# Minibinder variants against a death-on-curing family toxin

The target was a death-on-curing family toxin from a type II toxin-antitoxin system of the Terrabacteria group. Its site was mostly helical, with a short strand and several loops, including the end of the chain.

Target sequence: MNINHLTAEDIREIHVEALRLYGGTPGEHEPGSIELMAEKPAMELFGHEQYPGLFLKAAVYFEGFATRQFFVDGNKRTAYLCAATFLRLNGYCIIVSDDELYHFSLDVANKKVNLDDIARWLETHSEPCSNPLPDE

Starting binder sequence: SAEDDARFDDLALRLFRFFLLFKFRGQRVDPAAARAFTDGVVARLEENPDAEAAVSGVESDAITPEQRQRAVELFEYFRNGPLRALDELDGQ

Here is the predicted structure of the unmutated complex.
């Protein structure tokens, strides 16, 4: 099946919404960085996916935006929202309490967890999104 | 508090609007129809946060019953999501 990826435009729109909701200064620190992040989850080297699996791909967004300061403000919010949007586009919904998200996002930003840890966290805190047509 | 409740309701509504339009784009709904339906639902939710009533109250030939049900579910997903955590994470 095709995996639905975020474009750079999608990521920027998500970031704008993060700022609109909470304030903060718009801006990107590194030209081209958002385009690279849009392509990173689908990256292949020598014909091999570097980030195989839906949750590892979502973790690439979460880790990259939470740790790399690509935006002036709103990086942790953008990290979560990009991961959540990517998963939802692919049929998975993150279900998490406020306390769990807050503490885990800080652990990601402080580099206390690695990419595989983030993928596992996302998988264990996600479920298939609610009923489409009759096959609940 | 009432002030906090209003802010989180507004947050959920803005996330809902963005992601519903995003979802309709992926479903290839006509953009004008998608915007008209979504803005109509948002306007109703601003007055009464009953997602089923809001979604059923907006007439549209372009939006299927399945898409309407998914819009209800999307609003509830954000309304029940980690809104306080998102509010407390400082731009970092």

All structures were predicted, and computation rather than experiment decided whether a change moved binding up, down or neither.

## Trial 1: R14Y, F22M, E66D, D87H

Binder R14 lay against target L21 near the like-charged R20, and F22 covered target D10, T85 and L89. Binder D87 made backbone hydrogen bonds to target Y22 and R77, while E66 had no stable partner. With all four changed, computed binding went down sharply. The variant could not be placed reliably, and no single change could be blamed.

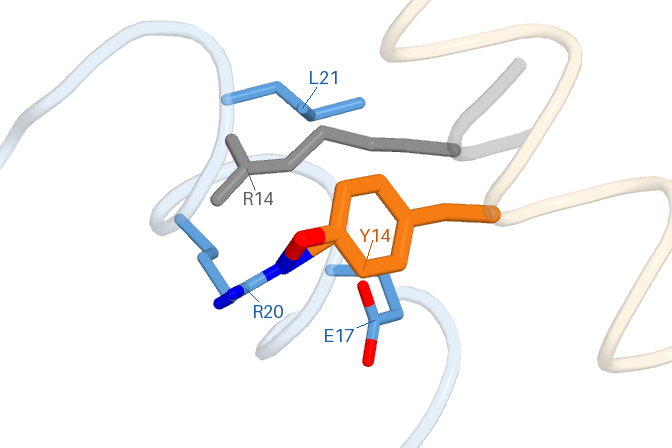
R14Y near target E17, R20 and L21, with the old side chain gray, the new one orange and target residues blue. Dashes in these pictures mark polar contacts in a single prediction; the discussion ignores those that don't recur across predictions.

## Trial 2: L89D

Aspartate replaced binder L89, a loop residue resting on target K76, Y102 and S105. Computed binding fell steeply, leaving no dependable pose. A short, charged side chain probably could not reproduce leucine's nonpolar packing.

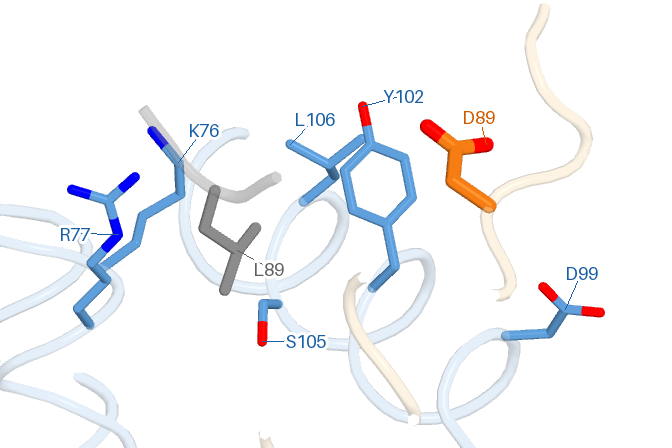
L89D, overlaid on the working design's pose, near target K76, Y102 and S105.

## Trial 3: P82Y

Binder P82, in the loop before helix 5, sat against target Y80, V96, D98 and L101. Tyrosine there sent computed binding far down. No clear complex emerged, perhaps because the loop needed proline's compact, rigid ring.

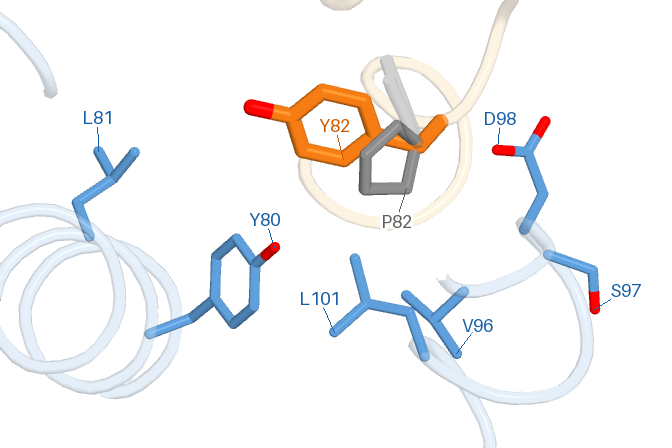
P82Y among target Y80, V96, D98 and L101.

## Trial 4: E66N, R70M, L74F, L86F

On binder helix 4, E66 lacked a steady contact, R70 grazed target P132 and L133, and L74 met target R88. On helix 5, L86 touched target Y22, Y80 and L101. Changing them together caused a large drop in computed binding. The pose became uncertain, and the individual effects could not be separated.

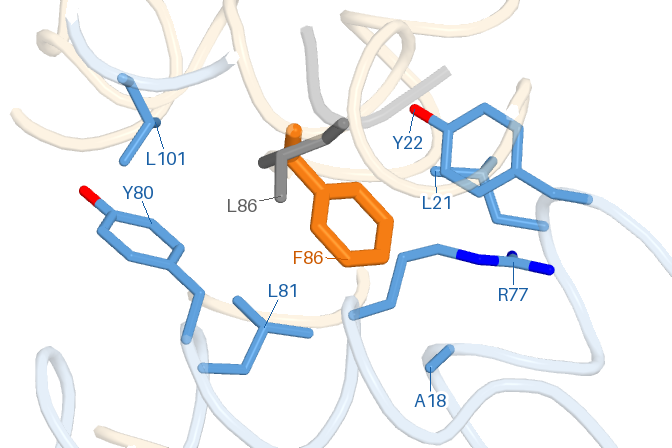
L86F beside target Y22, Y80, L81 and L101.

## Trial 5: L89K

This trial put lysine at binder L89, against target K76, Y102 and S105. Computed binding went far down, with no reliable placement. Repulsion from target K76 was possible, but since both charges had failed, lost hydrophobic packing was the simpler inference.

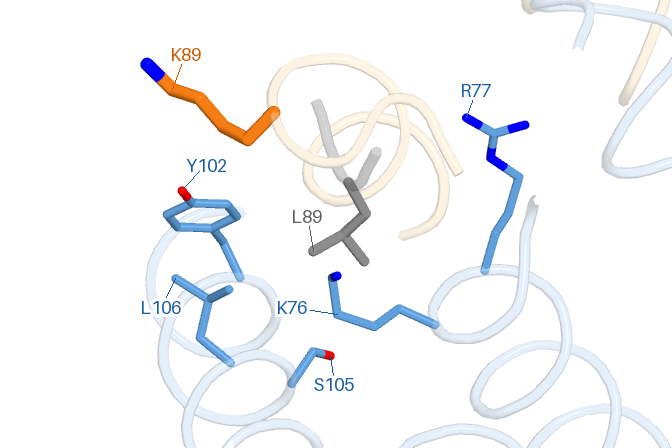
L89K beside target K76, Y102 and S105.

## Trial 6: Y77K, L83Y, E88D, L89I

Binder Y77 touched target C93 and hydrogen-bonded to the backbone of neighboring I94. The backbone of binder L83 bonded to target D98, and binder E88 and L89 both leaned on target Y102. The four changes lowered computed binding greatly. No trustworthy pose remained to show which mattered.

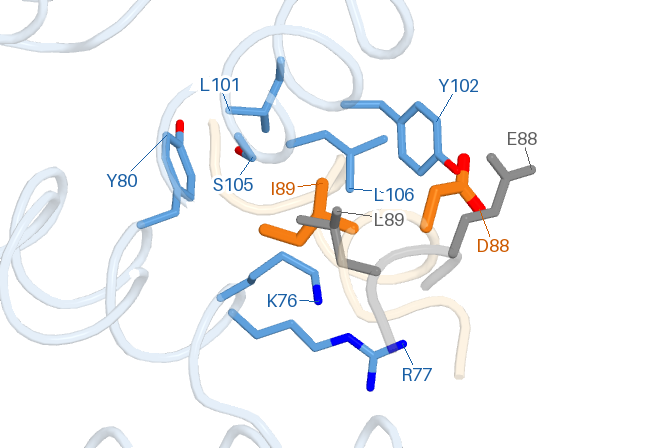
L89I and E88D near target K76, Y102 and S105.

## Trial 7: P82I

Isoleucine took the place of binder P82 against target Y80, V96, D98 and L101. Computed binding dropped heavily, and the complex was poorly defined. As with tyrosine, a hydrophobic side chain was apparently not enough, pointing to proline's shape or backbone restraint.

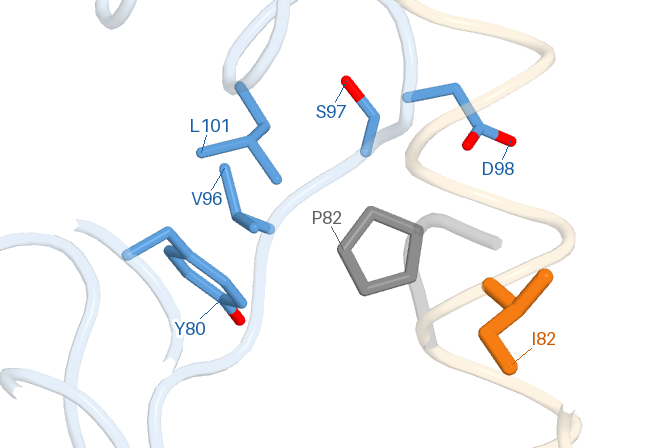
P82I, overlaid on the working design's pose, near target Y80, V96 and L101.

## Trial 8: R70F

Binder R70, which only brushed target P132 and L133, became phenylalanine. Computed binding went up, and this variant replaced the start as the working design. The ring packed against target R88, N131 and L133. Binder K23 gained a salt bridge to target D135 and a hydrogen bond to the L133 backbone, while binder L15 reached target L81. A neutral ring probably suited the target's leucine and arginine better than another positive charge.

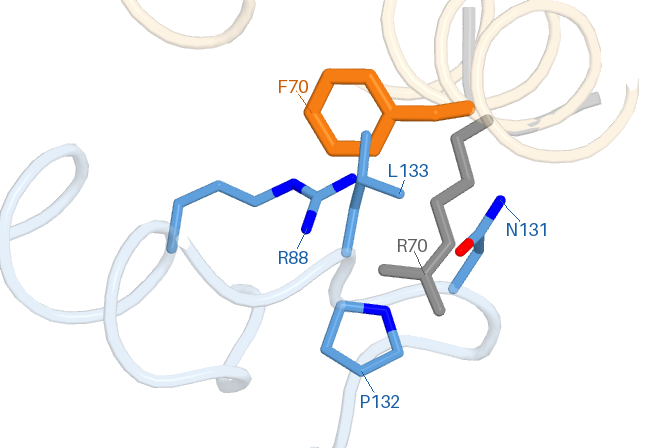
R70F beside target R88, N131, P132 and L133.

## Trial 9: Y77I

Isoleucine replaced binder Y77, which extended from helix 4 to target C93 and I95 and bonded to the I94 backbone. A steep fall in computed binding followed, without a settled pose. Isoleucine has neither tyrosine's reach nor its hydroxyl, so the link to the strand was probably lost.

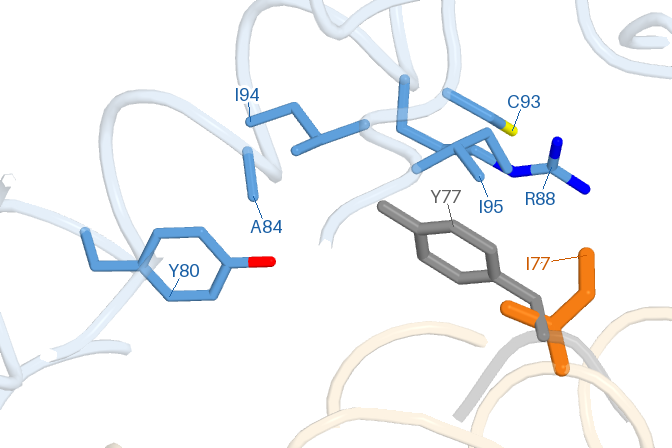
Y77I near target C93, I94 and I95.

## Trial 10: Q27W

Binder Q27, on helix 1, touched target L133 and bonded to the P134 backbone. With tryptophan there, computed binding stayed about level, and the change was not kept. The new residue bonded to the backbone of target L133 and P134 and reached D135, but binder K23 lost its packing against target L133. Gains and losses may have cancelled.

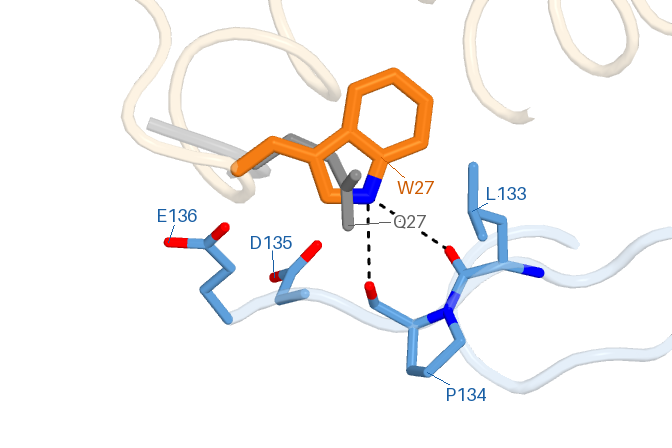
Q27W along target L133, P134 and D135.

## Trial 11: A85V

Valine replaced binder A85, which tucked helix 5 against target D98, L101 and Y102. Computed binding went down markedly. Valine kept those neighbors, but the backbone hydrogen bonds from binder positions 83 and 85 to target D98 disappeared. The added bulk probably pushed the helix out of position.

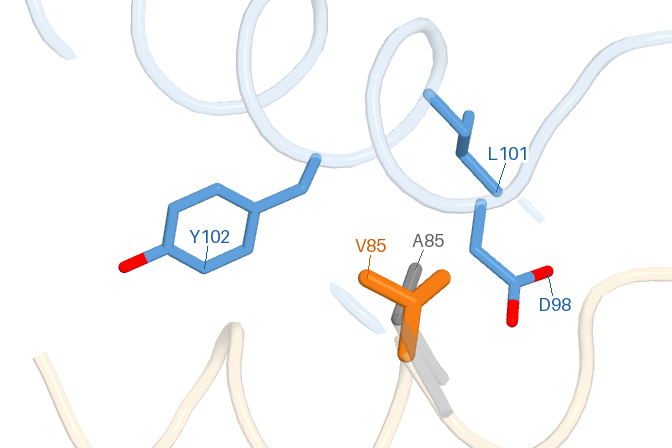
A85V against target D98, L101 and Y102.

## Trial 12: L86A

Binder L86, now lying on target Y80, L81 and L101, was trimmed to alanine. The loss in computed binding was large, and no firm placement was found. A methyl group likely left this hydrophobic patch underfilled.

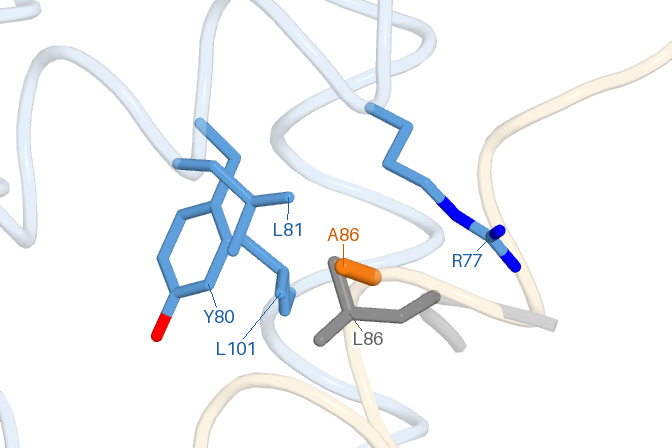
L86A near target R77, Y80, L81 and L101.

## Trial 13: F22I

On binder helix 1, F22 rested against target D10 and L89. Changing it to isoleucine drove computed binding far up, giving a new working design. Isoleucine kept both partners, while binder F19 gained target L89 and binder F18 lost target E17. The smaller side chain may have let the helix seat better, though the contacts hardly explained so large a gain.

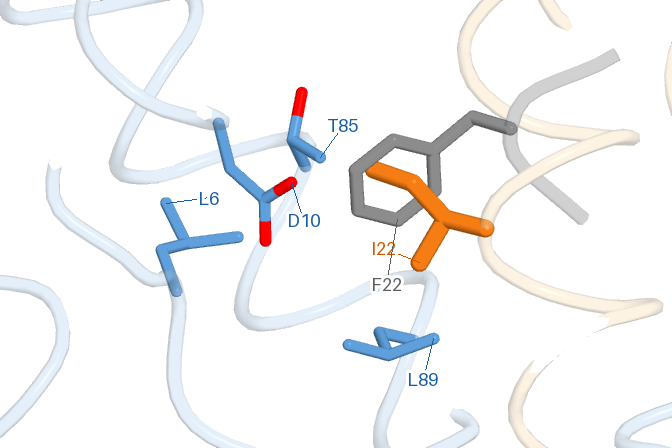
F22I among target L6, D10, T85 and L89.

## Trial 14: A85F

Phenylalanine was tried at binder A85, beside target D98, L101 and Y102. Computed binding fell sharply. The residue packed only against target D98 and lost its backbone bond there, and binder Y77 lost its bond to target I94. Together with valine, this suggested room for only a very small side chain.

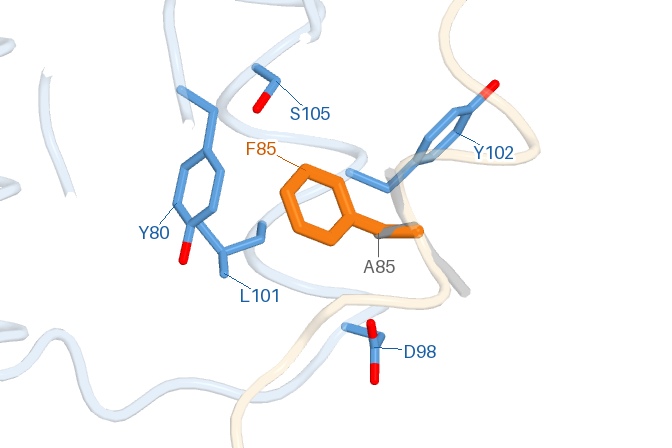
A85F near target D98, L101 and Y102.

## Trial 15: L86Y

Tyrosine replaced binder L86 on target Y80, L81 and L101. Computed binding went far down. The contacts were unchanged and did not explain why. Given the alanine result, the patch may have required leucine's particular size and nonpolar shape.

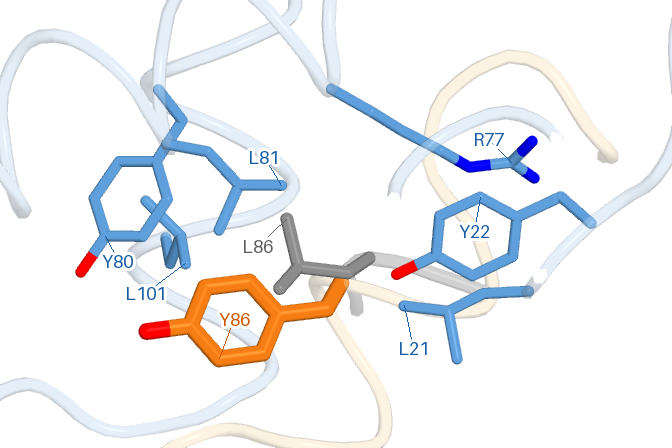
L86Y against target R77, Y80, L81 and L101.

## Trial 16: F8I, L11W, E66Q, D90W

Binder F8 had no regular partner, L11 touched target L21, and E66 touched target L133. Binder D90 bonded to the backbone of target N75, K76 and R77 and formed a salt bridge with K76. After the four changes, computed binding dropped steeply and the pose was unresolved. Losing the aspartate's polar network was a plausible cause, but was not tested alone.

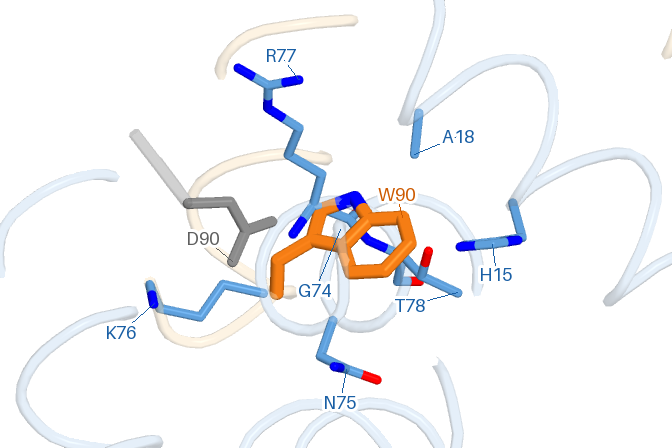
D90W, overlaid on the working design's pose, near target G74, N75, K76 and R77.

## Trial 17: F18I, F19A, D87L, Q92N

Binder F18 covered target D10, E13 and I14, and F19 covered target T85, R88 and L89. Binder D87 bonded through its backbone to target R77, while Q92 had no lasting contact. Computed binding rose with the four changes, and all entered the working design.

Binder I18 kept target E13 and I14, and L87 added packing against target Y22 while retaining the backbone bond. Binder A19 and N92 only skimmed the surface. Binder K23 and Y77 gained hydrogen bonds to the backbone of target L89 and A84, respectively. A slimmer helix 1 face or the new nonpolar contact might have helped, but neither was isolated.

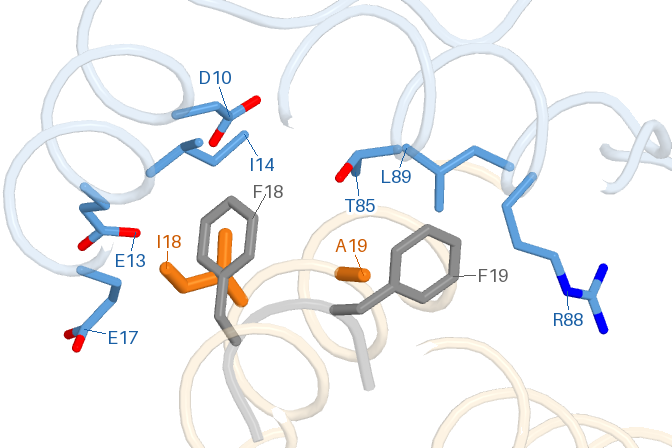
F18I and F19A near target E13, I14, T85 and L89.

## Trial 18: E66A

Alanine replaced binder E66, whose backbone now bonded to target N131. Computed binding was essentially unchanged, so the working design kept glutamate. Alanine merely grazed target P132, suggesting that this position contributed little.

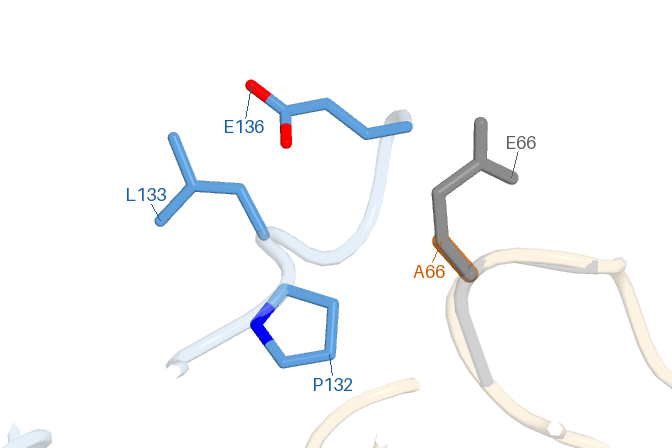
E66A near target P132, L133 and E136.

## The resulting design

The best design came from trial 17 and carried F18I, F19A, F22I, R70F, D87L and Q92N. Its computed binding was far above that of the start, and its interface was confidently predicted.

Final sequence: SAEDDARFDDLALRLFRIALLIKFRGQRVDPAAARAFTDGVVARLEENPDAEAAVSGVESDAITPEQRQFAVELFEYFRNGPLRALLELDGN

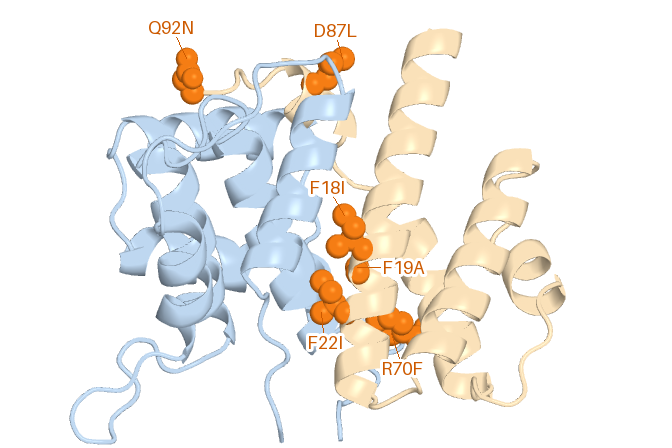
The whole final complex, with the target pale blue, the binder pale orange and side chains that differ from the start as orange spheres.

## What the predictions favored

Around binder helix 5, the predictions favored a close fit: proline at 82, alanine at 85 beside target D98, leucine at 86 on target Y80 and L81, and leucine at 89 against target Y102. On helix 4, they favored tyrosine at 77 to reach the target's strand, and phenylalanine over arginine at 70, against target R88 and L133. On helix 1, isoleucine was strongly preferred to phenylalanine at 22. Smaller residues at binder positions 18 and 19, leucine at 87 and aspartate at 90 had support only from combined changes.

The binder changes to avoid, by these predictions, were replacing P82, adding bulk at 85, putting alanine or tyrosine at 86, introducing either charge at 89, and giving up the tyrosine at 77.